An arginine sits in the middle of this binding site, on a strand where a partner can engage both its backbone and its charged side chain. It belongs to the target, a ChrR-like cupin domain-containing protein from Streptomyces, and the partner here is a 76-residue minibinder.

Target sequence: MAGTEALARIDPVELYPGVTAHVLDWTSPADGSDPLPREAYVRFAPGSGYTEPDHHGDTSEIVVVVDGELQDEAGSYPVGSRIRGAQGSTHTPRSEQGCLLYVYFPQR

Starting binder sequence: QVERVPPRRYPEGYSYVFVFEPRPRNSELQVTLYIDRDGRALSIEELLRDGDAYYRRRSEFDAAGRLVSVTRERLV

Structure prediction before any mutation:
């Protein structure tokens, strides 16, 4: 089928112990600055979390919980949750049971 | 800000559909999750726009929850 391509070799990167990311798409800045993730899957192993606060200083993000459950200071977010992290907001996400997230940066 | 989307039932499990506001150039238009009866992700489909082109991206997961396939297909 013409037009179909496999995105093989997208290897995960560990952000924190037990927290890995698989970046699906990157920005392509015209000014030559470093690309930033535009879309990613983020997996939390059971009991893992960020070891320092996640600051959304540069842009907002949208998080969709696609498996398991995510927690932060404001509450718990099961599968089917869509969470908007406003620019400038801060939280420290974690997951006791483990989870898989789809993360998207709408303004990048 | 948090939104809870209700699942749709089908014989193999559940699906969740998230619709996003379109943006002028590059946007995620729709994300569909397919999960099994135990609540584990089976696959994720995204409808994407990149300039004048539309794509479907499909991600598939194995029984251990590992990402095993990501493909992208140009639609129009």
């Amino acid at each position: 089928m013409a037009g179909t391509e496999a995105l093989a070799r997208i290897d995960p990167v560990e952000l924190y112990p037990g927290v890995t990311a698989h970046v699906l798409d990157w920005t392509s800045p015209a000014d030559g600055s470093d690309p930033l993730p535009r879309e990613a899957y983020v997996r939390f192993a059971p009991g893992s979390g960020y070891t320092e606060p996640d600051h959304h200083g540069d842009t907002s993000e949208i998080v969709v919980v696609v498996d398991g459950e995510l927690q932060d200071e404001a509450g718990s977010y099961p599968v089917g949750s869509r969470i908007r992290g406003a620019q400038g907001s801060t939280h420290t996400p974690r997951s006791e049971q483990g989870c898989l997230l789809y993360v998207y940066f709408p303004q990048r | 800000q948090v939104e809870r989307v209700p699942p749709r039932r089908y014989p193999e499990g559940y699906s969740y559909v998230f619709v996003f506001e379109p943006r002028p150039r590059n946007s995620e238009l729709q994300v569909t999750l397919y999960i099994d009866r135990d609540g584990r992700a089976l696959s994720i489909e995204e409808l994407l726009r990149d300039g004048d082109a539309y794509y479907r991206r499909r991600s598939e997961f194995d029984a251990a929850g590992r990402l095993v396939s990501v493909t992208r297909e140009r639609l129009v």

All structures and outcomes here come from computation, and none reflects a measured affinity.

That arginine is target R82. The starting binder's first strand pairs with the target backbone at G80, R82 and R84, while its sixth pairs with G3, E5 and L7. The strands between cover target V64, V66, Y41, Y102 and Y104. Each variant is made from the current lead, initially the starting binder, and every substitution is in the binder.

## Variant 1: V19P

Should the V19P variant bind the target worse than the starting design?

Result: No, it is predicted to bind better, and it becomes the current lead. Valine and proline at this second-strand position both form a backbone hydrogen bond to target R82. Nearby, binder E21 gains a salt bridge to R82 and F18 meets target S81, while binder F20 loses its packing against target I62 and Y104, and R23 against P106. Proline restricts the backbone, so it may favor a useful local shape.

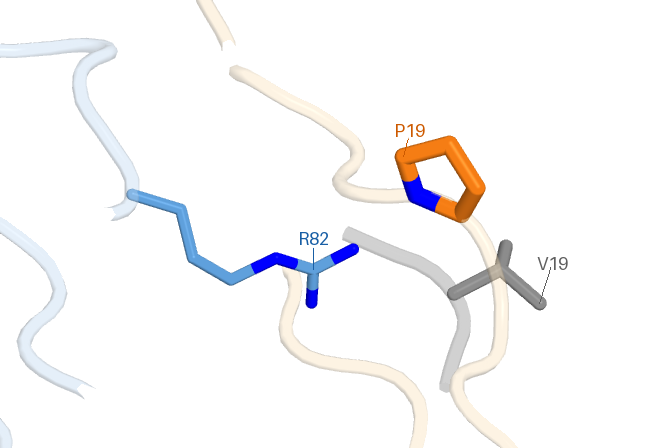
V19P is shown beside target R82, with the old side chain gray, the new one orange and the target residue blue. In every panel, a dashed line is a polar contact in that particular model; the text follows the consensus of the predictions, so the two can differ.

## Variant 2: Q1Y

Would swapping the current lead for the Q1Y variant improve it?

Result: No, the prediction is a setback. The binder's first residue keeps its backbone hydrogen bond with target R84, and the tyrosine adds packing against that arginine. Binder V5 also settles against target G80, and binder R23 forms a salt bridge with target E39. These apparent gains do not explain the decline.

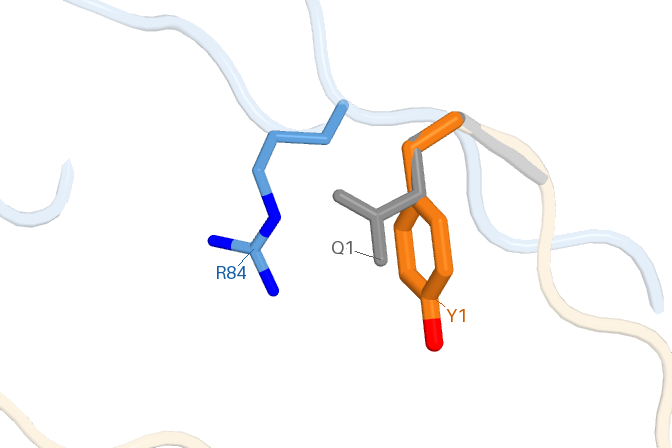
Q1Y is shown with target R84.

## Variant 3: L29I

Does L29I strengthen the binder's hold on the target?

Result: No, predicted binding stays roughly where it was, and leucine is retained. Either side chain rests against target Y104 from the third strand, so the position of the branch seems to matter little. Elsewhere, binder R72 gains a salt bridge to target E5, while binder R23 approaches the similarly charged target R38.

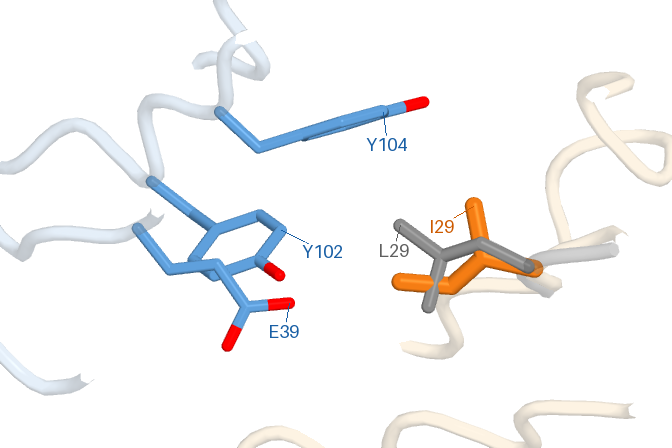
L29I is shown with target E39, Y102 and Y104.

## Variant 4: P24S

If the budget covers only variants that improve binding, does P24S qualify?

Result: It doesn't; computed binding is flat. The loop proline lies against target P106 and Q107, whereas serine only grazes P106. Around target E39, binder R23 gains a salt bridge and binder E46 brings a like charge close, while binder R57 leaves target L24. The proline's contacts appear dispensable.

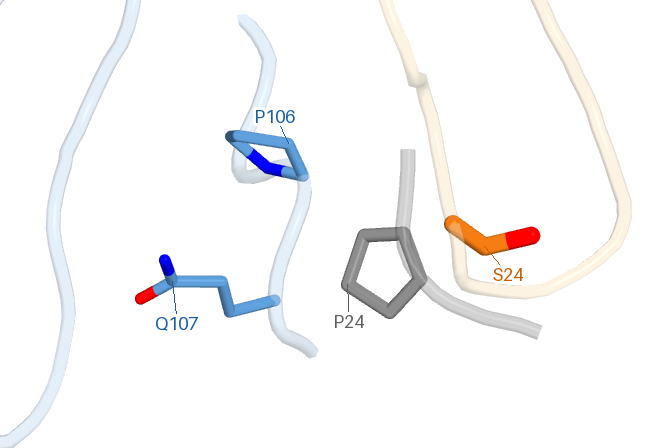
P24S is shown with target P106 and Q107.

## Variant 5: L29M

Does L29M leave binding intact?

Result: Yes, it is essentially untouched in the model, and the current lead stands. The longer, flexible methionine keeps leucine's contact with target Y104 and also reaches Y102. Leucine, isoleucine and methionine all fare alike here, so touching more of the target need not bring an advantage.

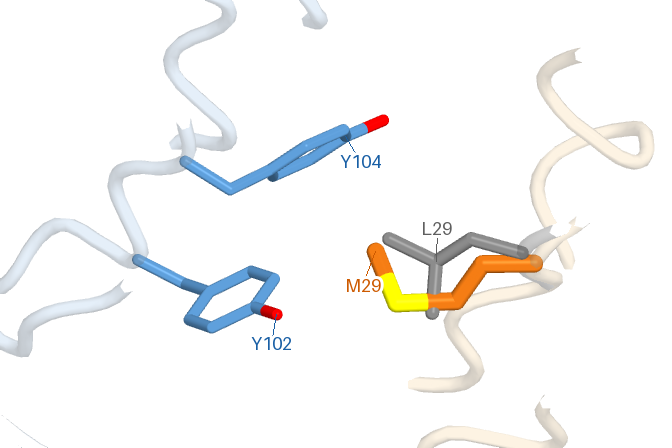
L29M is shown with target Y102 and Y104.

## Variant 6: V5W

How should the V5W variant rank against the current lead?

Result: Below it in predicted binding. This first-strand position keeps its backbone hydrogen bond with target G80, but the large indole finds no packing of its own. Binder F20 gains contact with target Y102 and Y104, and binder R72 bridges to target E5. However, binder F18 leaves target S81 and R82, and binder E21 loses its salt bridge to R82. The added bulk may disturb the arrangement around that arginine.

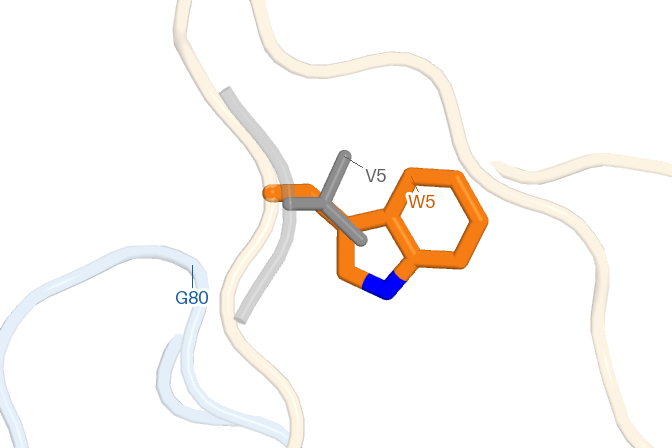
V5W is shown with target G80.

## Variant 7: F18Y

In deciding what to keep, should we expect F18Y to bind worse than the current lead?

Result: No, it is expected to bind about the same, and phenylalanine stays. On the second strand, phenylalanine covers target V64, G80, S81 and R82. Tyrosine still covers V64 and R82 and hydrogen-bonds to the G80 backbone. Meanwhile binder V5 loses its own backbone bond to G80, and binder V2 leaves target I83, so the new bond may simply replace what is lost.

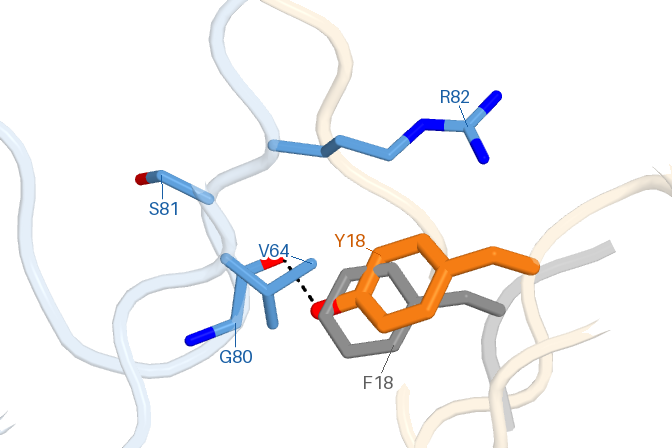
F18Y is shown with target V64, G80, S81 and R82.

## Variant 8: P24D

Would replacing the current lead with the P24D variant be an improvement?

Result: No, it is predicted to be a lateral change. Like serine, aspartate gives up proline's packing against target P106 and Q107 and just brushes P106. Binder R23 again forms a salt bridge with target E39. This loop position seems to tolerate small polar residues, charged or not.

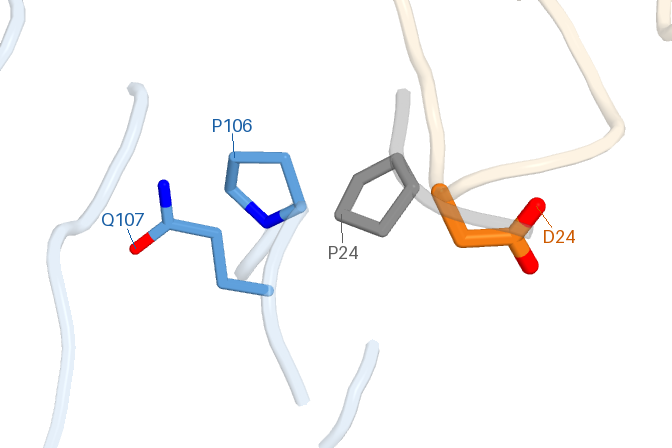
P24D is shown with target P106 and Q107.

## Variant 9: R4G

Does R4G tighten the binder's grip?

Result: No, modelled binding gets weaker. The first-strand arginine hydrogen-bonds to target S81 and the backbone of S76, and lies along P78 and S81. Glycine retains only a faint contact with target G80. Binder E3, F18 and L29 also lose packing, and binder E28 and E46 approach the negative target E39, although E28 gains a hydrogen bond to target Y102. The cost could come from the missing side chain or from glycine's flexibility loosening the strand.

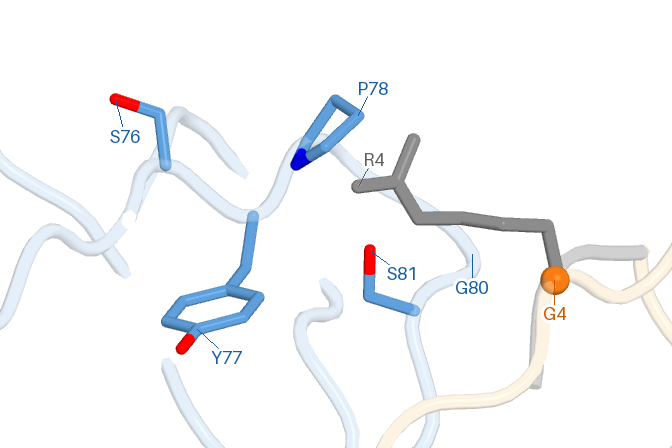
R4G is shown with target S76, Y77, P78, G80 and S81.

## Variant 10: E3F

With room only for variants that improve binding, does E3F qualify?

Result: It doesn't; predicted binding goes down. Glutamate pairs with target R82 through the backbone, packs against it and forms a salt bridge. Phenylalanine keeps only the backbone bond. Binder E21 loses its bridge to R82 too, and binder F18 and L29 lose packing, while new contacts from binder R25 and R72 fail to compensate. A likely reading is that R82 prefers a polar partner here.

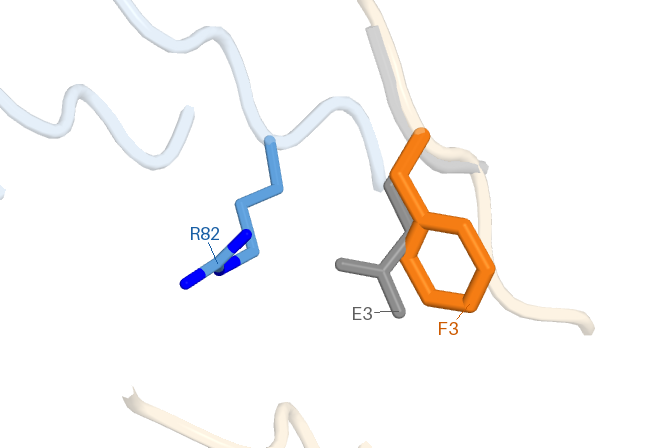
E3F is shown with target R82.

## Variant 11: A64D

Is binding preserved with A64D?

Result: Yes, it is predicted to be essentially unchanged, and alanine stays. Neither residue makes steady contact with the target from this loop, so the added charge probably faces solvent. A salt bridge appears between binder R72 and target E5, but it has also appeared in other variants without bringing improvement.

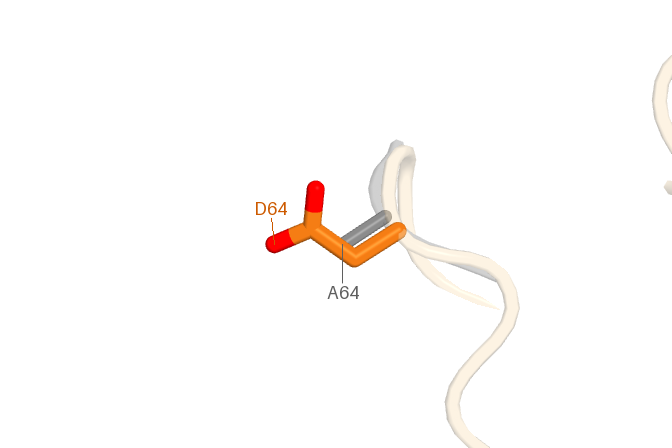
A64D is shown with no target residue close enough to be drawn.

## Variant 12: E28V

Where should the E28V variant rank relative to the current lead?

Result: Far above it in predicted binding, and E28V joins V19P in the current lead. The third-strand glutamate has no steady target contact in the previous lead. Valine packs against target E39 and Y104 and forms a backbone hydrogen bond to Y104, while binder F20 regains target I62 and Y104.

Valine suits a strand, and removing a negative charge near target E39 plausibly lets this part of the binder settle closer. The gain comes even though binder E3 loses its packing with target R82, F18 its contact with S81, and E21 its salt bridge to R82.

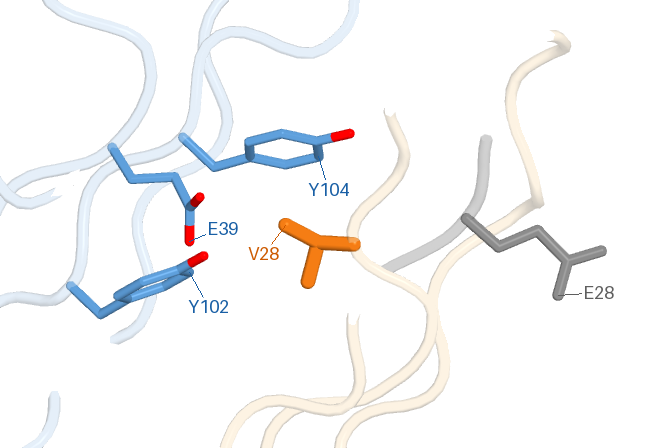
E28V is shown with target E39, Y102 and Y104, the old binder laid onto the new pose.

## Variant 13: E3Q

Should the E3Q variant bind less well than the current lead?

Result: No, the prediction is about the same, and glutamate is kept. Glutamine preserves the backbone pairing with target R82 and replaces the salt bridge with a hydrogen bond. Set beside E3F, which comes from an earlier lead, this suggests that a polar contact matters more than a full negative charge.

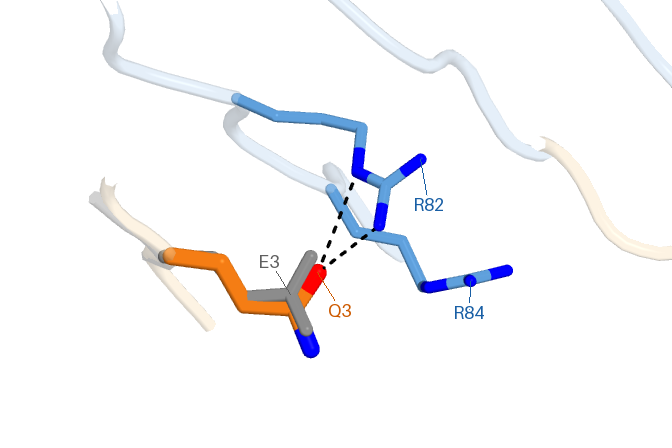
E3Q is shown with target R82 and R84.

## Variant 14: R74M

Would moving to the R74M variant improve on the current lead?

Result: No, it is a sideways move in the model. In the current lead, this sixth-strand arginine only skims target M1, and methionine has no steady contact at all. There seems to be little here for the side chain to gain or lose.

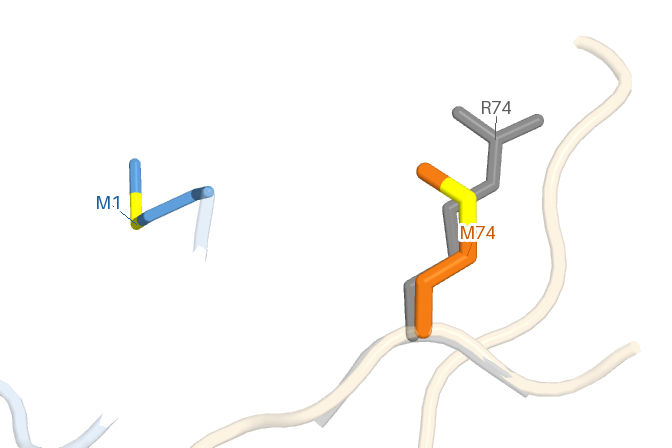
R74M is shown with target M1.

## Variant 15: A41L

Does A41L strengthen how the binder holds the target?

Result: Yes, it strengthens predicted binding and is carried into the current lead. The loop alanine hardly reaches target V66, whereas leucine packs against target D67. Binder F61 loses contact with target Y41, but the longer side chain probably more than repays this by filling space at the edge of the interface. Even a charged residue such as aspartate offers some carbon surface to lean on.

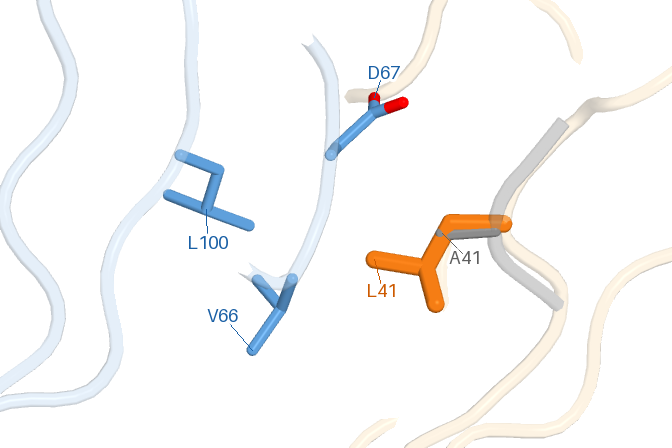
A41L is shown with target V66, D67 and L100.

## Variant 16: N26E

If only improved binding earns a place, does N26E qualify?

Result: It doesn't; expected binding is flat, and asparagine remains. On the third strand, asparagine makes glancing contact with target R38 and Y104. Glutamate forms a salt bridge with R38 but also sits near the negative target D25, so attraction and repulsion may cancel.

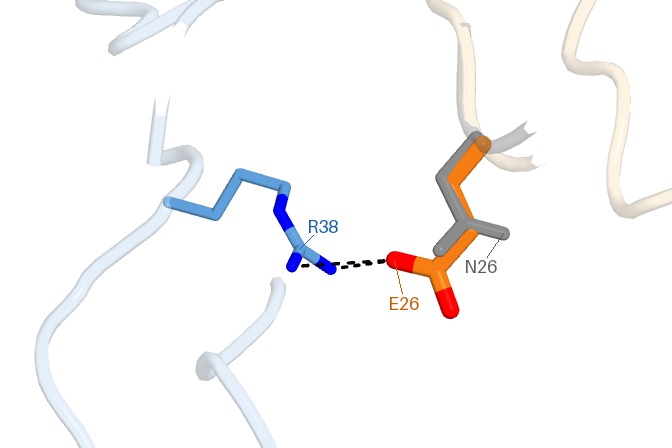
N26E is shown with target R38.

## Variant 17: R4S

Does R4S leave the binder's hold intact?

Result: Yes, predicted binding is essentially untouched, and the current lead is unchanged. Serine gives up arginine's contacts with target S76, P78 and S81 and only grazes G80, much as glycine does. Those lost contacts are therefore unlikely to explain the R4G setback alone. Glycine's flexibility is the likelier cause, though the two variants come from different leads.

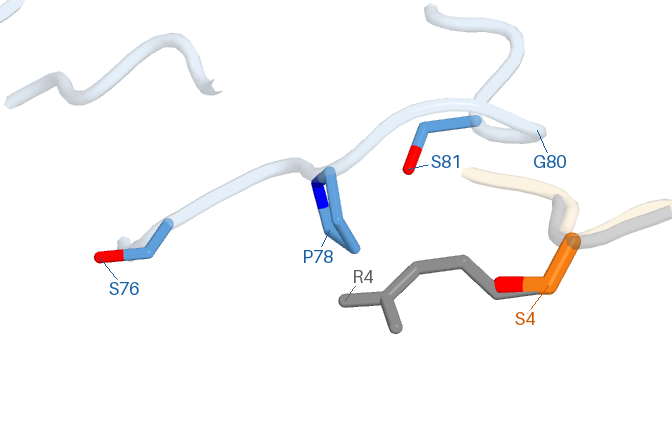
R4S is shown with target S76, P78, G80 and S81.

## What the target wants

The best design overall is V19P+E28V+A41L. It is predicted to bind far better than the start, with a confidently modelled interface.

Final binder sequence: QVERVPPRRYPEGYSYVFPFEPRPRNSVLQVTLYIDRDGRLLSIEELLRDGDAYYRRRSEFDAAGRLVSVTRERLV

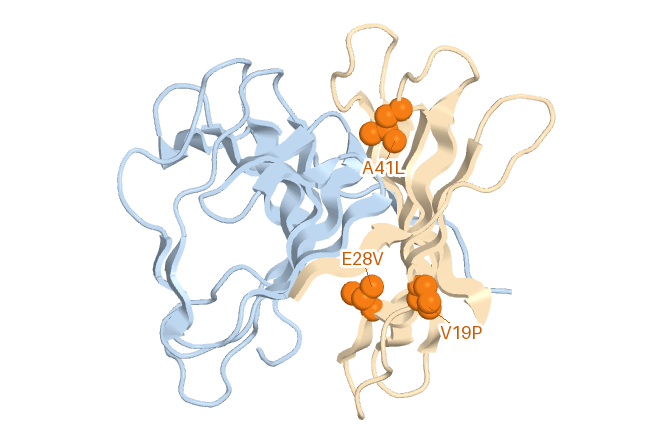
The whole final complex is shown with the target pale blue, the binder pale orange and the side chains changed by V19P+E28V+A41L as orange spheres.

The predictions favor a binder that pairs backbones with the target at both ends: positions 1, 3 and 5 with target R84, R82 and G80, and positions 70, 72 and 74 with target L7, E5 and G3. Between them, binder F18, F20, V31, L33, I44, F61 and L67 cover the target's aliphatic and aromatic surface, though only F18 among these is varied here.

The largest preference is at binder position 28, where a compact, uncharged valine suits target E39 and Y104 much better than glutamate. Proline is favored at 19, beside target R82, and leucine over alanine at 41, within reach of target D67. Binder position 3 does best with a polar partner for R82, either glutamate or glutamine. Position 18 accepts phenylalanine or tyrosine, position 29 accepts several hydrophobic residues, and positions 24, 26, 64 and 74 are indifferent to the substitutions tried.

The predictions call for most care along the binder's first strand. They disfavor the aromatic replacements tried at 1, 3 and 5, and glycine at 4, where even a small serine is enough.